A minibinder against a gammaproteobacterial ATP-binding domain-containing protein

The target is an ATP-binding domain-containing protein from Gammaproteobacteria.

Target sequence: MELLKYHQVNQNWENEAFELIQTYIREHNLHPNDIVILASNVYLARRLADKFNGVEKTHCMFETYDELSQLSQMYDSNCDAEKLKSISEIELNTFIKKHPKLKQDLERARRMKKNHFYANSGLIKASTIHSFKGLESKTVFYLMDEKDTPELVYTSITRASENLVILDKSDTSPYSDFFSGLMNNAGGLF

Starting binder: MTAYERSYLLLMRYLGSKGEARRRIVREVERIVAETEDPADRAVFRKFLDVLRFLLRGDEAEEARR

In silico complex, binder last:
């Protein structure tokens, strides 16, 4: 392991996480092909991957906002990508529940995204922790959420072979206390 | 070197290794806990050992599923 870092991104998590990722890529000269972004669910992973639009192409193990929009507009023509980005996770899930055929279409699209996933794509990868099980990357950016179980934390931190950067969306988990305690009290090493 | 600094370096070694090397690191930390006389330092190392033991159980469970 060459790099192990922990940052709290709990104020404006999307922008803070994105800016830190870009900083690490630049300062450590990281290649996009060697990077995965991990989060516990598709909503979190999709939001963070979307920050890269217009900056860097990403290779996702889930449907993007554009793909979600194309399917959603078959059931409600007002559900373009900007509308879908503007609603909460709860609102999105409620919309999908109202349309059982949309749910089936999304499950198929996600399966196709997983089946066509190619780790050596030349692109920054984005995935849920569960979908990345059994895979490995030189660099892992792990977006840690307050509800992440110990098993999810284990799975995420063990996917990295060289560089691990933990981006904590919250400061209330037992893992937040562990990592911030370690970093704050190991101060002379970094 | 503080107990925290030592624990950080051991965690980096653990995550950068696999298999038996990880088991050896856990045994190394077990010895550190047993040999550390200062109560504050021992408490840091004991908490660190609990984390490593959890990680090692996850490693073994993942290997068993293959």

All structures and outcomes here are computed by comparing predicted interfaces, and none is measured.

The first mutant changes the binder's glutamate 5 to tyrosine. Glu5, in helix 1, rests against the target's Ala186 and Leu189. The substitution is predicted to be harmful, and the starting design stays. The mutant cannot be placed reliably, so the cause is uncertain, but a rigid ring may fit less well here than a flexible chain.

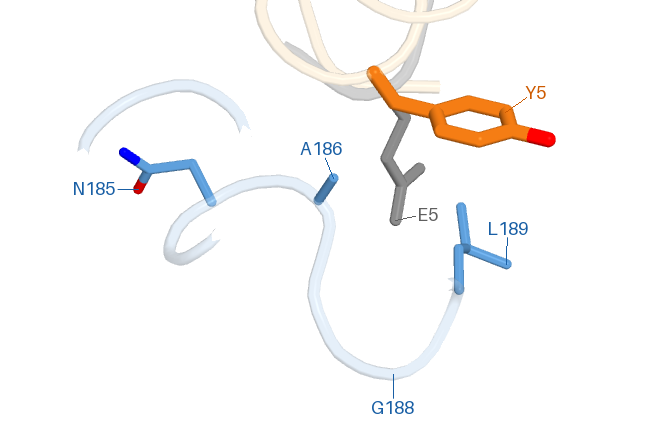
Glutamate 5 to tyrosine near the target's Ala186 and Leu189, with the old side chain gray, the new one orange and target residues blue. Each close-up shows one of several predicted models, with close polar atoms joined by dashes; some don't hold up in repeat predictions, and the text doesn't count them.

Further along helix 1, the binder's Leu11 touches the target's Leu4. Changing leucine 11 to tyrosine is expected to hurt badly. No dependable complex emerges, perhaps because the ring is too large for the space.

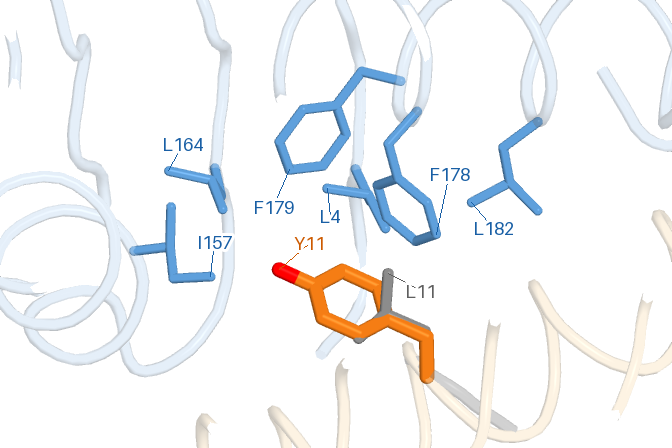
Leucine 11 to tyrosine, laid onto the earlier design's pose, with the target's Leu4, Ile157 and Phe178.

Next comes tyrosine 8 to methionine. Tyr8, also in helix 1, hydrogen bonds to the backbone of the target's Leu4 and lies against Leu4, Leu182, Met183, Ala186 and Phe190. This mutant underperforms in silico, and its position on the target is uncertain. Methionine is hydrophobic, but presumably replaces neither the broad ring nor its hydroxyl.

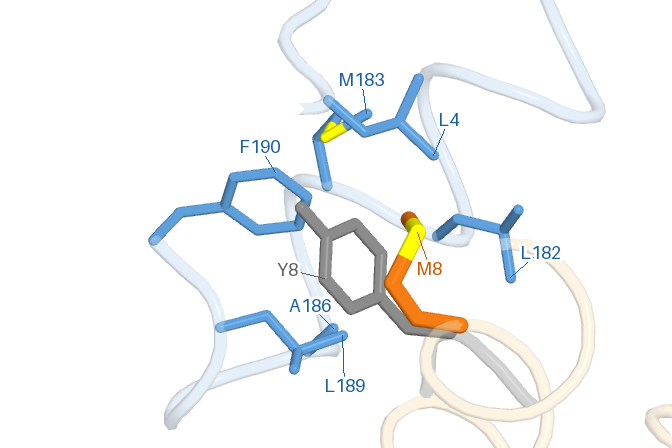
Tyrosine 8 to methionine, with the target's Leu4, Leu182, Met183 and Phe190.

The binder's Met12 sits against Met1 and Leu4 at the target's N-terminus. Switching methionine 12 to tryptophan is predicted to be very harmful. There is no convincing pose to inspect, though a rigid indole may be unable to follow the surface as methionine does.

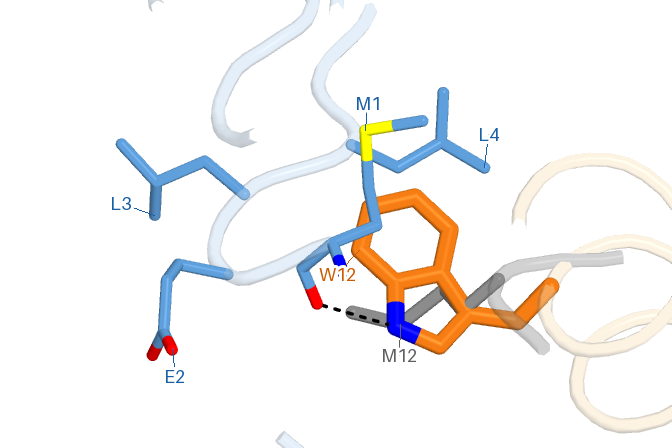
Methionine 12 to tryptophan, with target residues Met1 through Leu4.

In the loop before helix 1, the binder's Thr2 only grazes the target's Asn185. Changing threonine 2 to asparagine is expected to help, and this becomes the best design so far. Asn2 hydrogen bonds to the backbone of Asn185. Nearby, the binder's Glu5 gains a hydrogen bond to the backbone of the target's Gly188, and Tyr8 reaches Leu189. The amide probably helps seat this end of the binder.

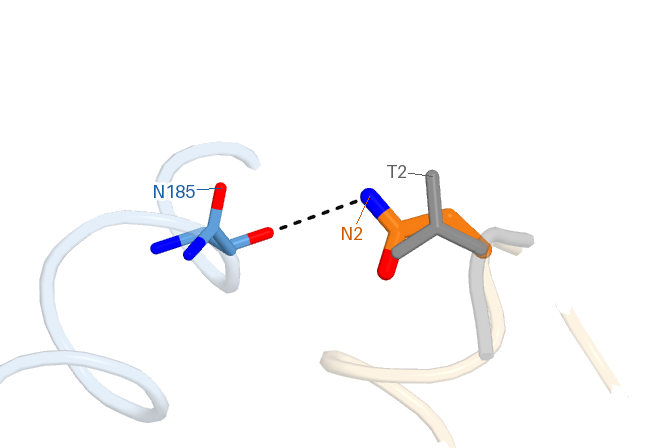
Threonine 2 to asparagine, with the target's Asn185.

With Asn2 carried forward, the next substitution is methionine 12 to isoleucine. Met12 now runs along the target's Met1, Glu2, Leu3 and Leu4. In silico the mutant underperforms by a wide margin and finds no reliable placement. Isoleucine is similar in size but branched near the backbone, so together with tryptophan it suggests a need for a long, flexible chain.

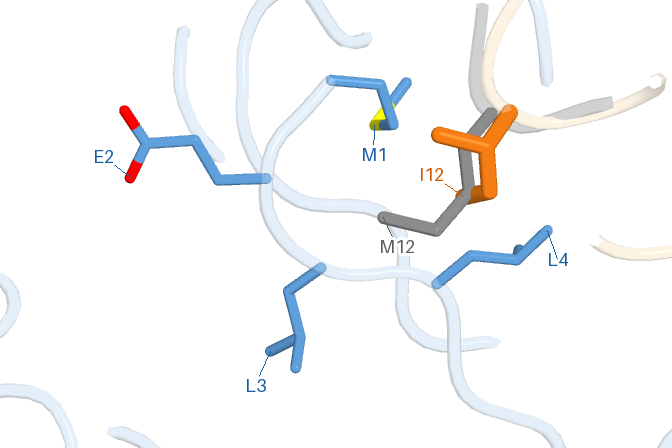
Methionine 12 to isoleucine, with target residues Met1 through Leu4.

A turn further along helix 1, the binder's Leu15 contacts the target's Met1 and Ile157. Leucine 15 to phenylalanine is expected to hurt severely. The complex is not predicted with confidence. Both side chains are hydrophobic, so size or shape is the likelier problem.

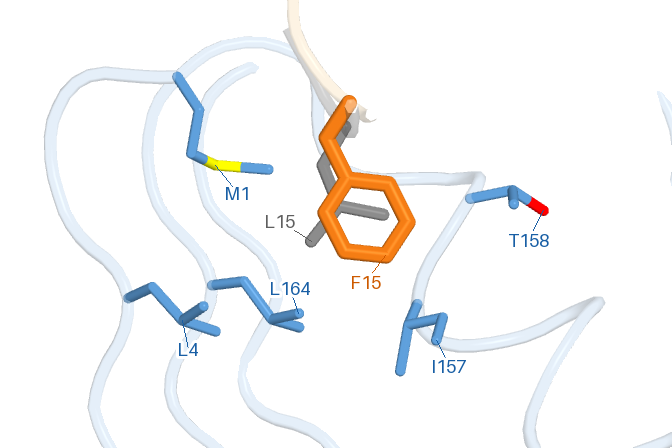
Leucine 15 to phenylalanine, with the target's Met1, Leu4 and Ile157.

Another mutant takes the binder's tyrosine 8 to serine. Tyr8 still has its hydrogen bond to the target's Leu4 and its hydrophobic neighbors, now including Leu189. The change is predicted to be harmful. Ser8 only brushes Leu182, Ala186 and Phe190, and the bond from the binder's Glu5 to Gly188 disappears. Neither serine nor methionine stands in for tyrosine, which suggests that the site wants a ring with a hydroxyl at its far end.

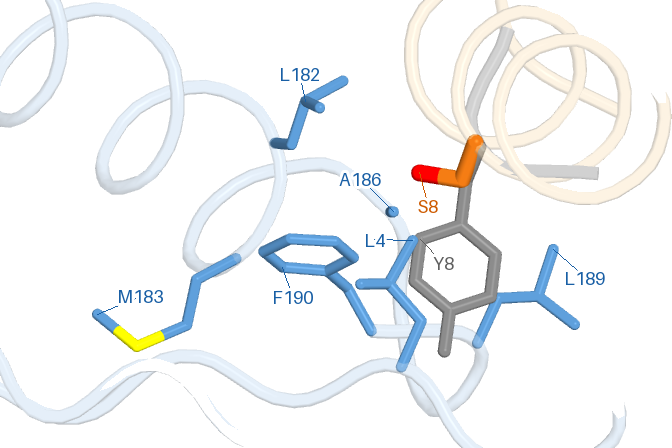
Tyrosine 8 to serine, with the target's Leu4, Leu182, Ala186 and Phe190.

Back at the binder position touching the target's Met1 and Ile157, leucine 15 goes to tyrosine. This underperforms heavily in silico, with no trustworthy pose. As phenylalanine fares similarly, the ring itself probably does not fit.

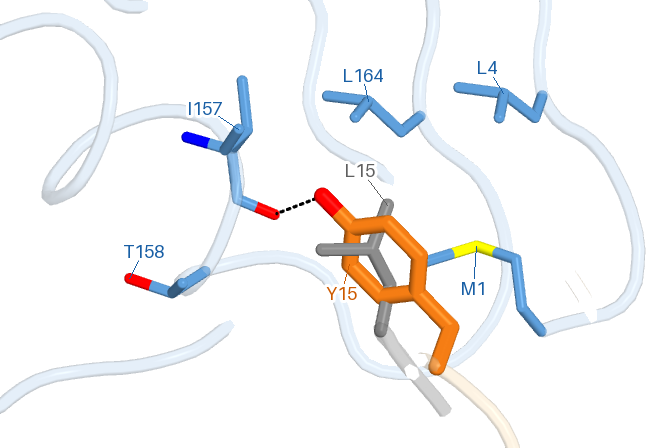
Leucine 15 to tyrosine, with the target's Met1, Leu4 and Ile157.

In the best design so far, the binder's Leu11 touches the target's Phe178 as well as Leu4. Changing leucine 11 to phenylalanine is predicted to be very harmful. The placement is again unreliable. Tyrosine also does badly here, so aromatic bulk is a more plausible cause than a buried hydroxyl.

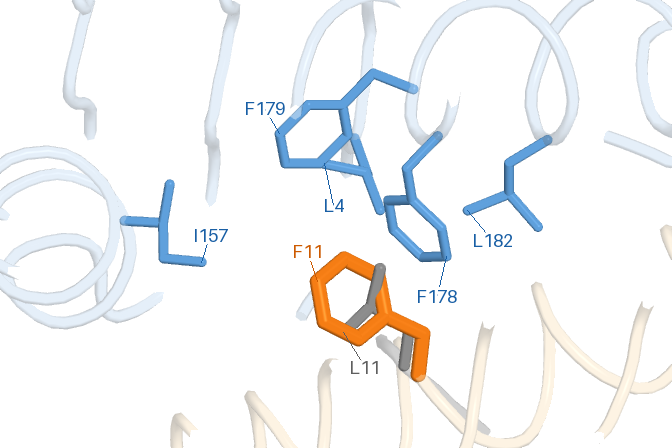
Leucine 11 to phenylalanine, with the target's Leu4, Ile157 and Phe178.

Over in helix 3, the binder's Gly58 hydrogen bonds through its backbone to the target's Tyr154. Replacing glycine 58 with tyrosine gives a mutant that outperforms in silico, and it becomes the best design so far. In place of that bond, Tyr58 lies against Pro150, Glu151 and Tyr154. The ring likely covers surface that glycine leaves bare, and losing a glycine may also steady the helix.

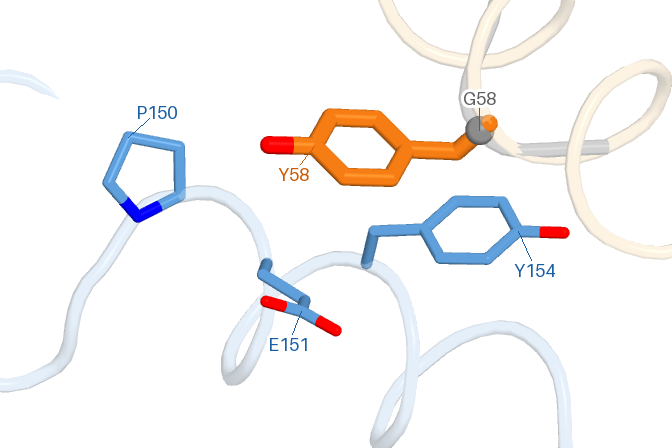
Glycine 58 to tyrosine, with the target's Pro150, Glu151 and Tyr154.

With Asn2 and Tyr58 in place, leucine 55 is changed to alanine. Leu55, in helix 3, contacts the target's Tyr154 and Ile157. The substitution is expected to hurt a great deal. Ala55 reaches only Tyr154. The binder's Val51 and Phe54 pick up contact with Tyr154, but Asp59 loses its hydrogen bond and packing there, and Leu11 loses Phe178. Leucine seems to fill a space that keeps its neighbors in position.

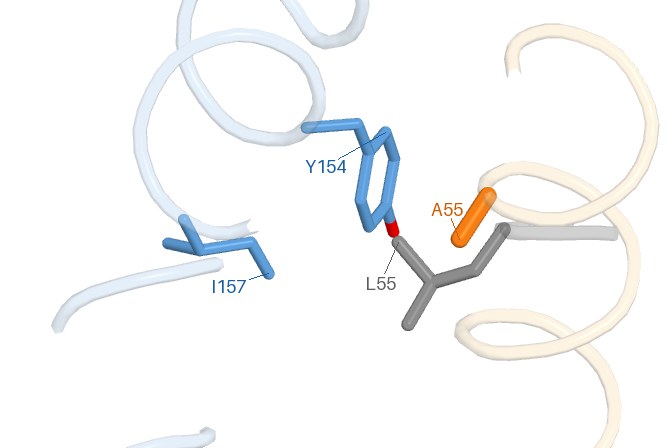
Leucine 55 to alanine, with the target's Tyr154 and Ile157.

The next mutant changes the binder's asparagine 2 to glutamine, at the residue bonded to the backbone of the target's Asn185. The effect is predicted to be strongly harmful. Gln2 makes no stable contact, the binder's Glu5 loses its bond to Gly188, and Met12 lets go of Leu3. One extra methylene apparently puts the amide out of position.

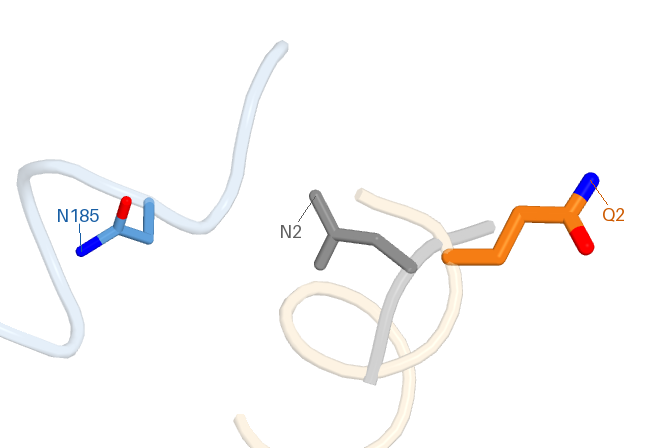
Asparagine 2 to glutamine, with the target's Asn185.

Starting again from Asn2 and its bond to the target's Asn185, asparagine 2 goes to leucine. This too underperforms sharply in silico. Leu2 has no lasting contact. The binder's Glu5 touches Phe190 but loses its bond to Gly188, while Tyr8 and Leu9 lose Leu189. Leucine has roughly the shape of asparagine and glutamine has its chemistry, so the position seems to need both.

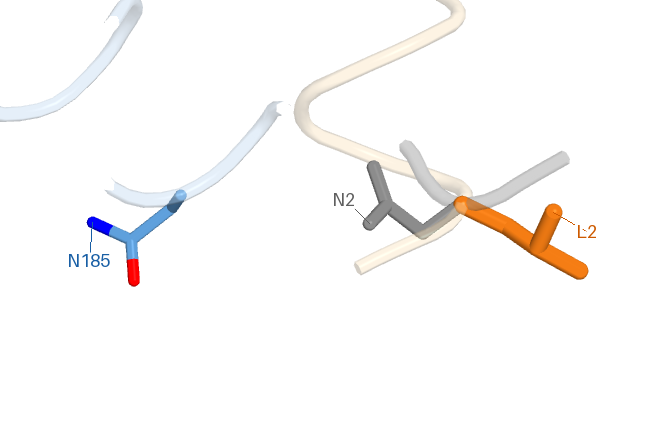
Asparagine 2 to leucine, with the target's Asn185.

Near the end of helix 3, the binder's Glu62 forms a salt bridge with the target's Arg159. Changing glutamate 62 to lysine is expected to hurt badly. No reliable pose results, but repulsion is a reasonable guess, since the target presents both Arg159 and Lys133 in this region.

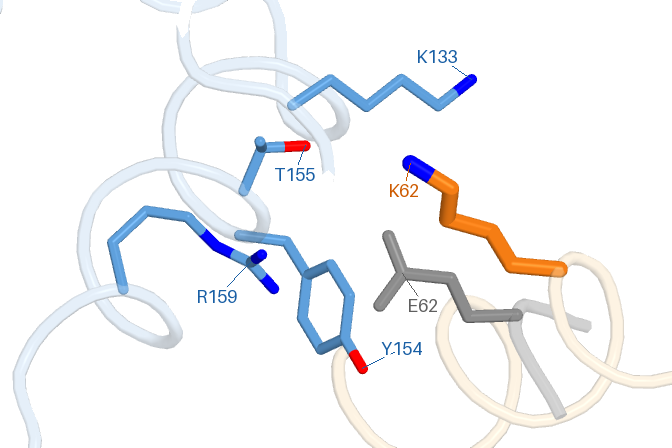
Glutamate 62 to lysine, with the target's Lys133, Tyr154 and Arg159.

Earlier in helix 3, the binder's Val51 touches the target's Phe178. Valine 51 to phenylalanine is predicted to be very helpful, and it joins Asn2 and Tyr58 in the best design so far. Phe51 nestles among Ile157, Tyr175, Phe178 and Phe179. The binder's Tyr4 gains contact with Ala186 and Phe54 with Tyr154, while Leu11 gives up Phe178. The ring appears to fill a largely aromatic pocket that valine is too short to occupy.

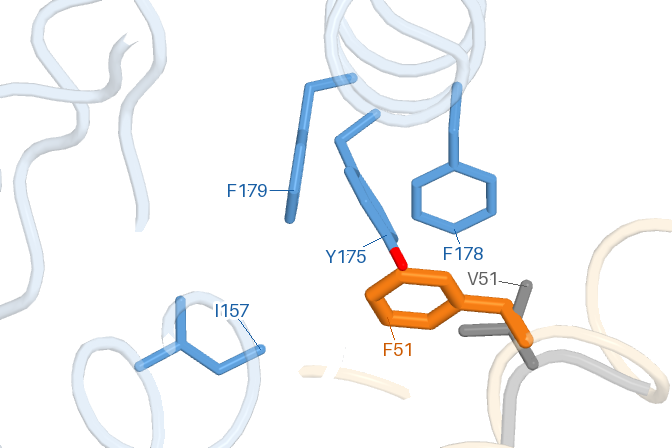
Valine 51 to phenylalanine, with the target's Ile157, Tyr175, Phe178 and Phe179.

The binder's Tyr58 still lies against the target's Pro150, Glu151 and Tyr154. Changing tyrosine 58 to phenylalanine is predicted to be harmless but no better, so tyrosine stays. Phe58 touches the same residues, which suggests that the ring matters and the hydroxyl adds little.

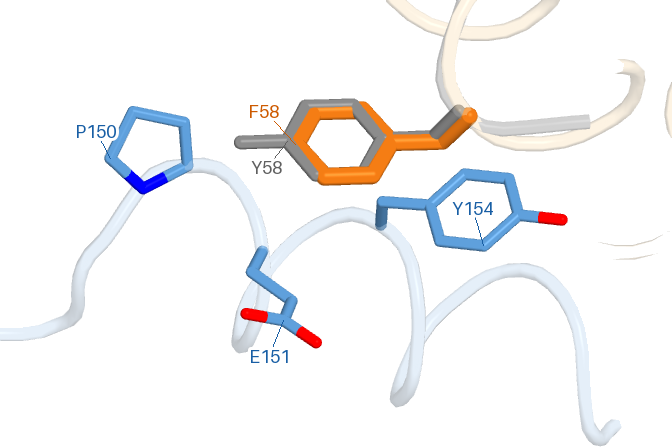
Tyrosine 58 to phenylalanine, with the target's Pro150, Glu151 and Tyr154.

The best design overall combines threonine 2 to asparagine, valine 51 to phenylalanine and glycine 58 to tyrosine. It far outperforms the starting design in silico, and its interface is predicted with confidence.

Final binder: MNAYERSYLLLMRYLGSKGEARRRIVREVERIVAETEDPADRAVFRKFLDFLRFLLRYDEAEEARR

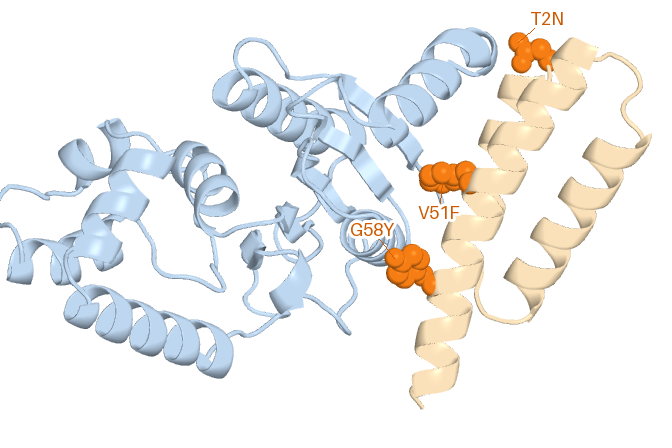
The final complex, with the target pale blue, the binder pale orange and the side chains that differ from the start as orange spheres.

The predictions favor a mostly hydrophobic interface carried by helices 1 and 3, with a few well-placed polar groups. At the binder's N-terminal end, they favor asparagine at 2 and glutamate at 5, bonded to the target backbone at Asn185 and Gly188. Position 8 does best with tyrosine, which bonds to the target's Leu4 and covers the patch around Leu182 and Phe190. Around the target's N-terminus and Ile157, they favor leucine at 11 and 15 and flexible methionine at 12.

In helix 3, the predictions favor phenylalanine at 51 for the target's Tyr175, Phe178 and Phe179, leucine at 55 against Tyr154 and Ile157, and either tyrosine or phenylalanine at 58 over Pro150 and Tyr154. Glutamate is preferred to lysine at 62, although in the final model it rests on Tyr154 without the salt bridge to Arg159.

The changes to avoid, by these predictions, are aromatic rings at 5, 11, 12 and 15, isoleucine at 12, smaller side chains at 8 and 55, glutamine or leucine at 2, and a positive charge at 62. Added bulk is favored where a small residue appears to leave target surface uncovered, as at 51 and 58.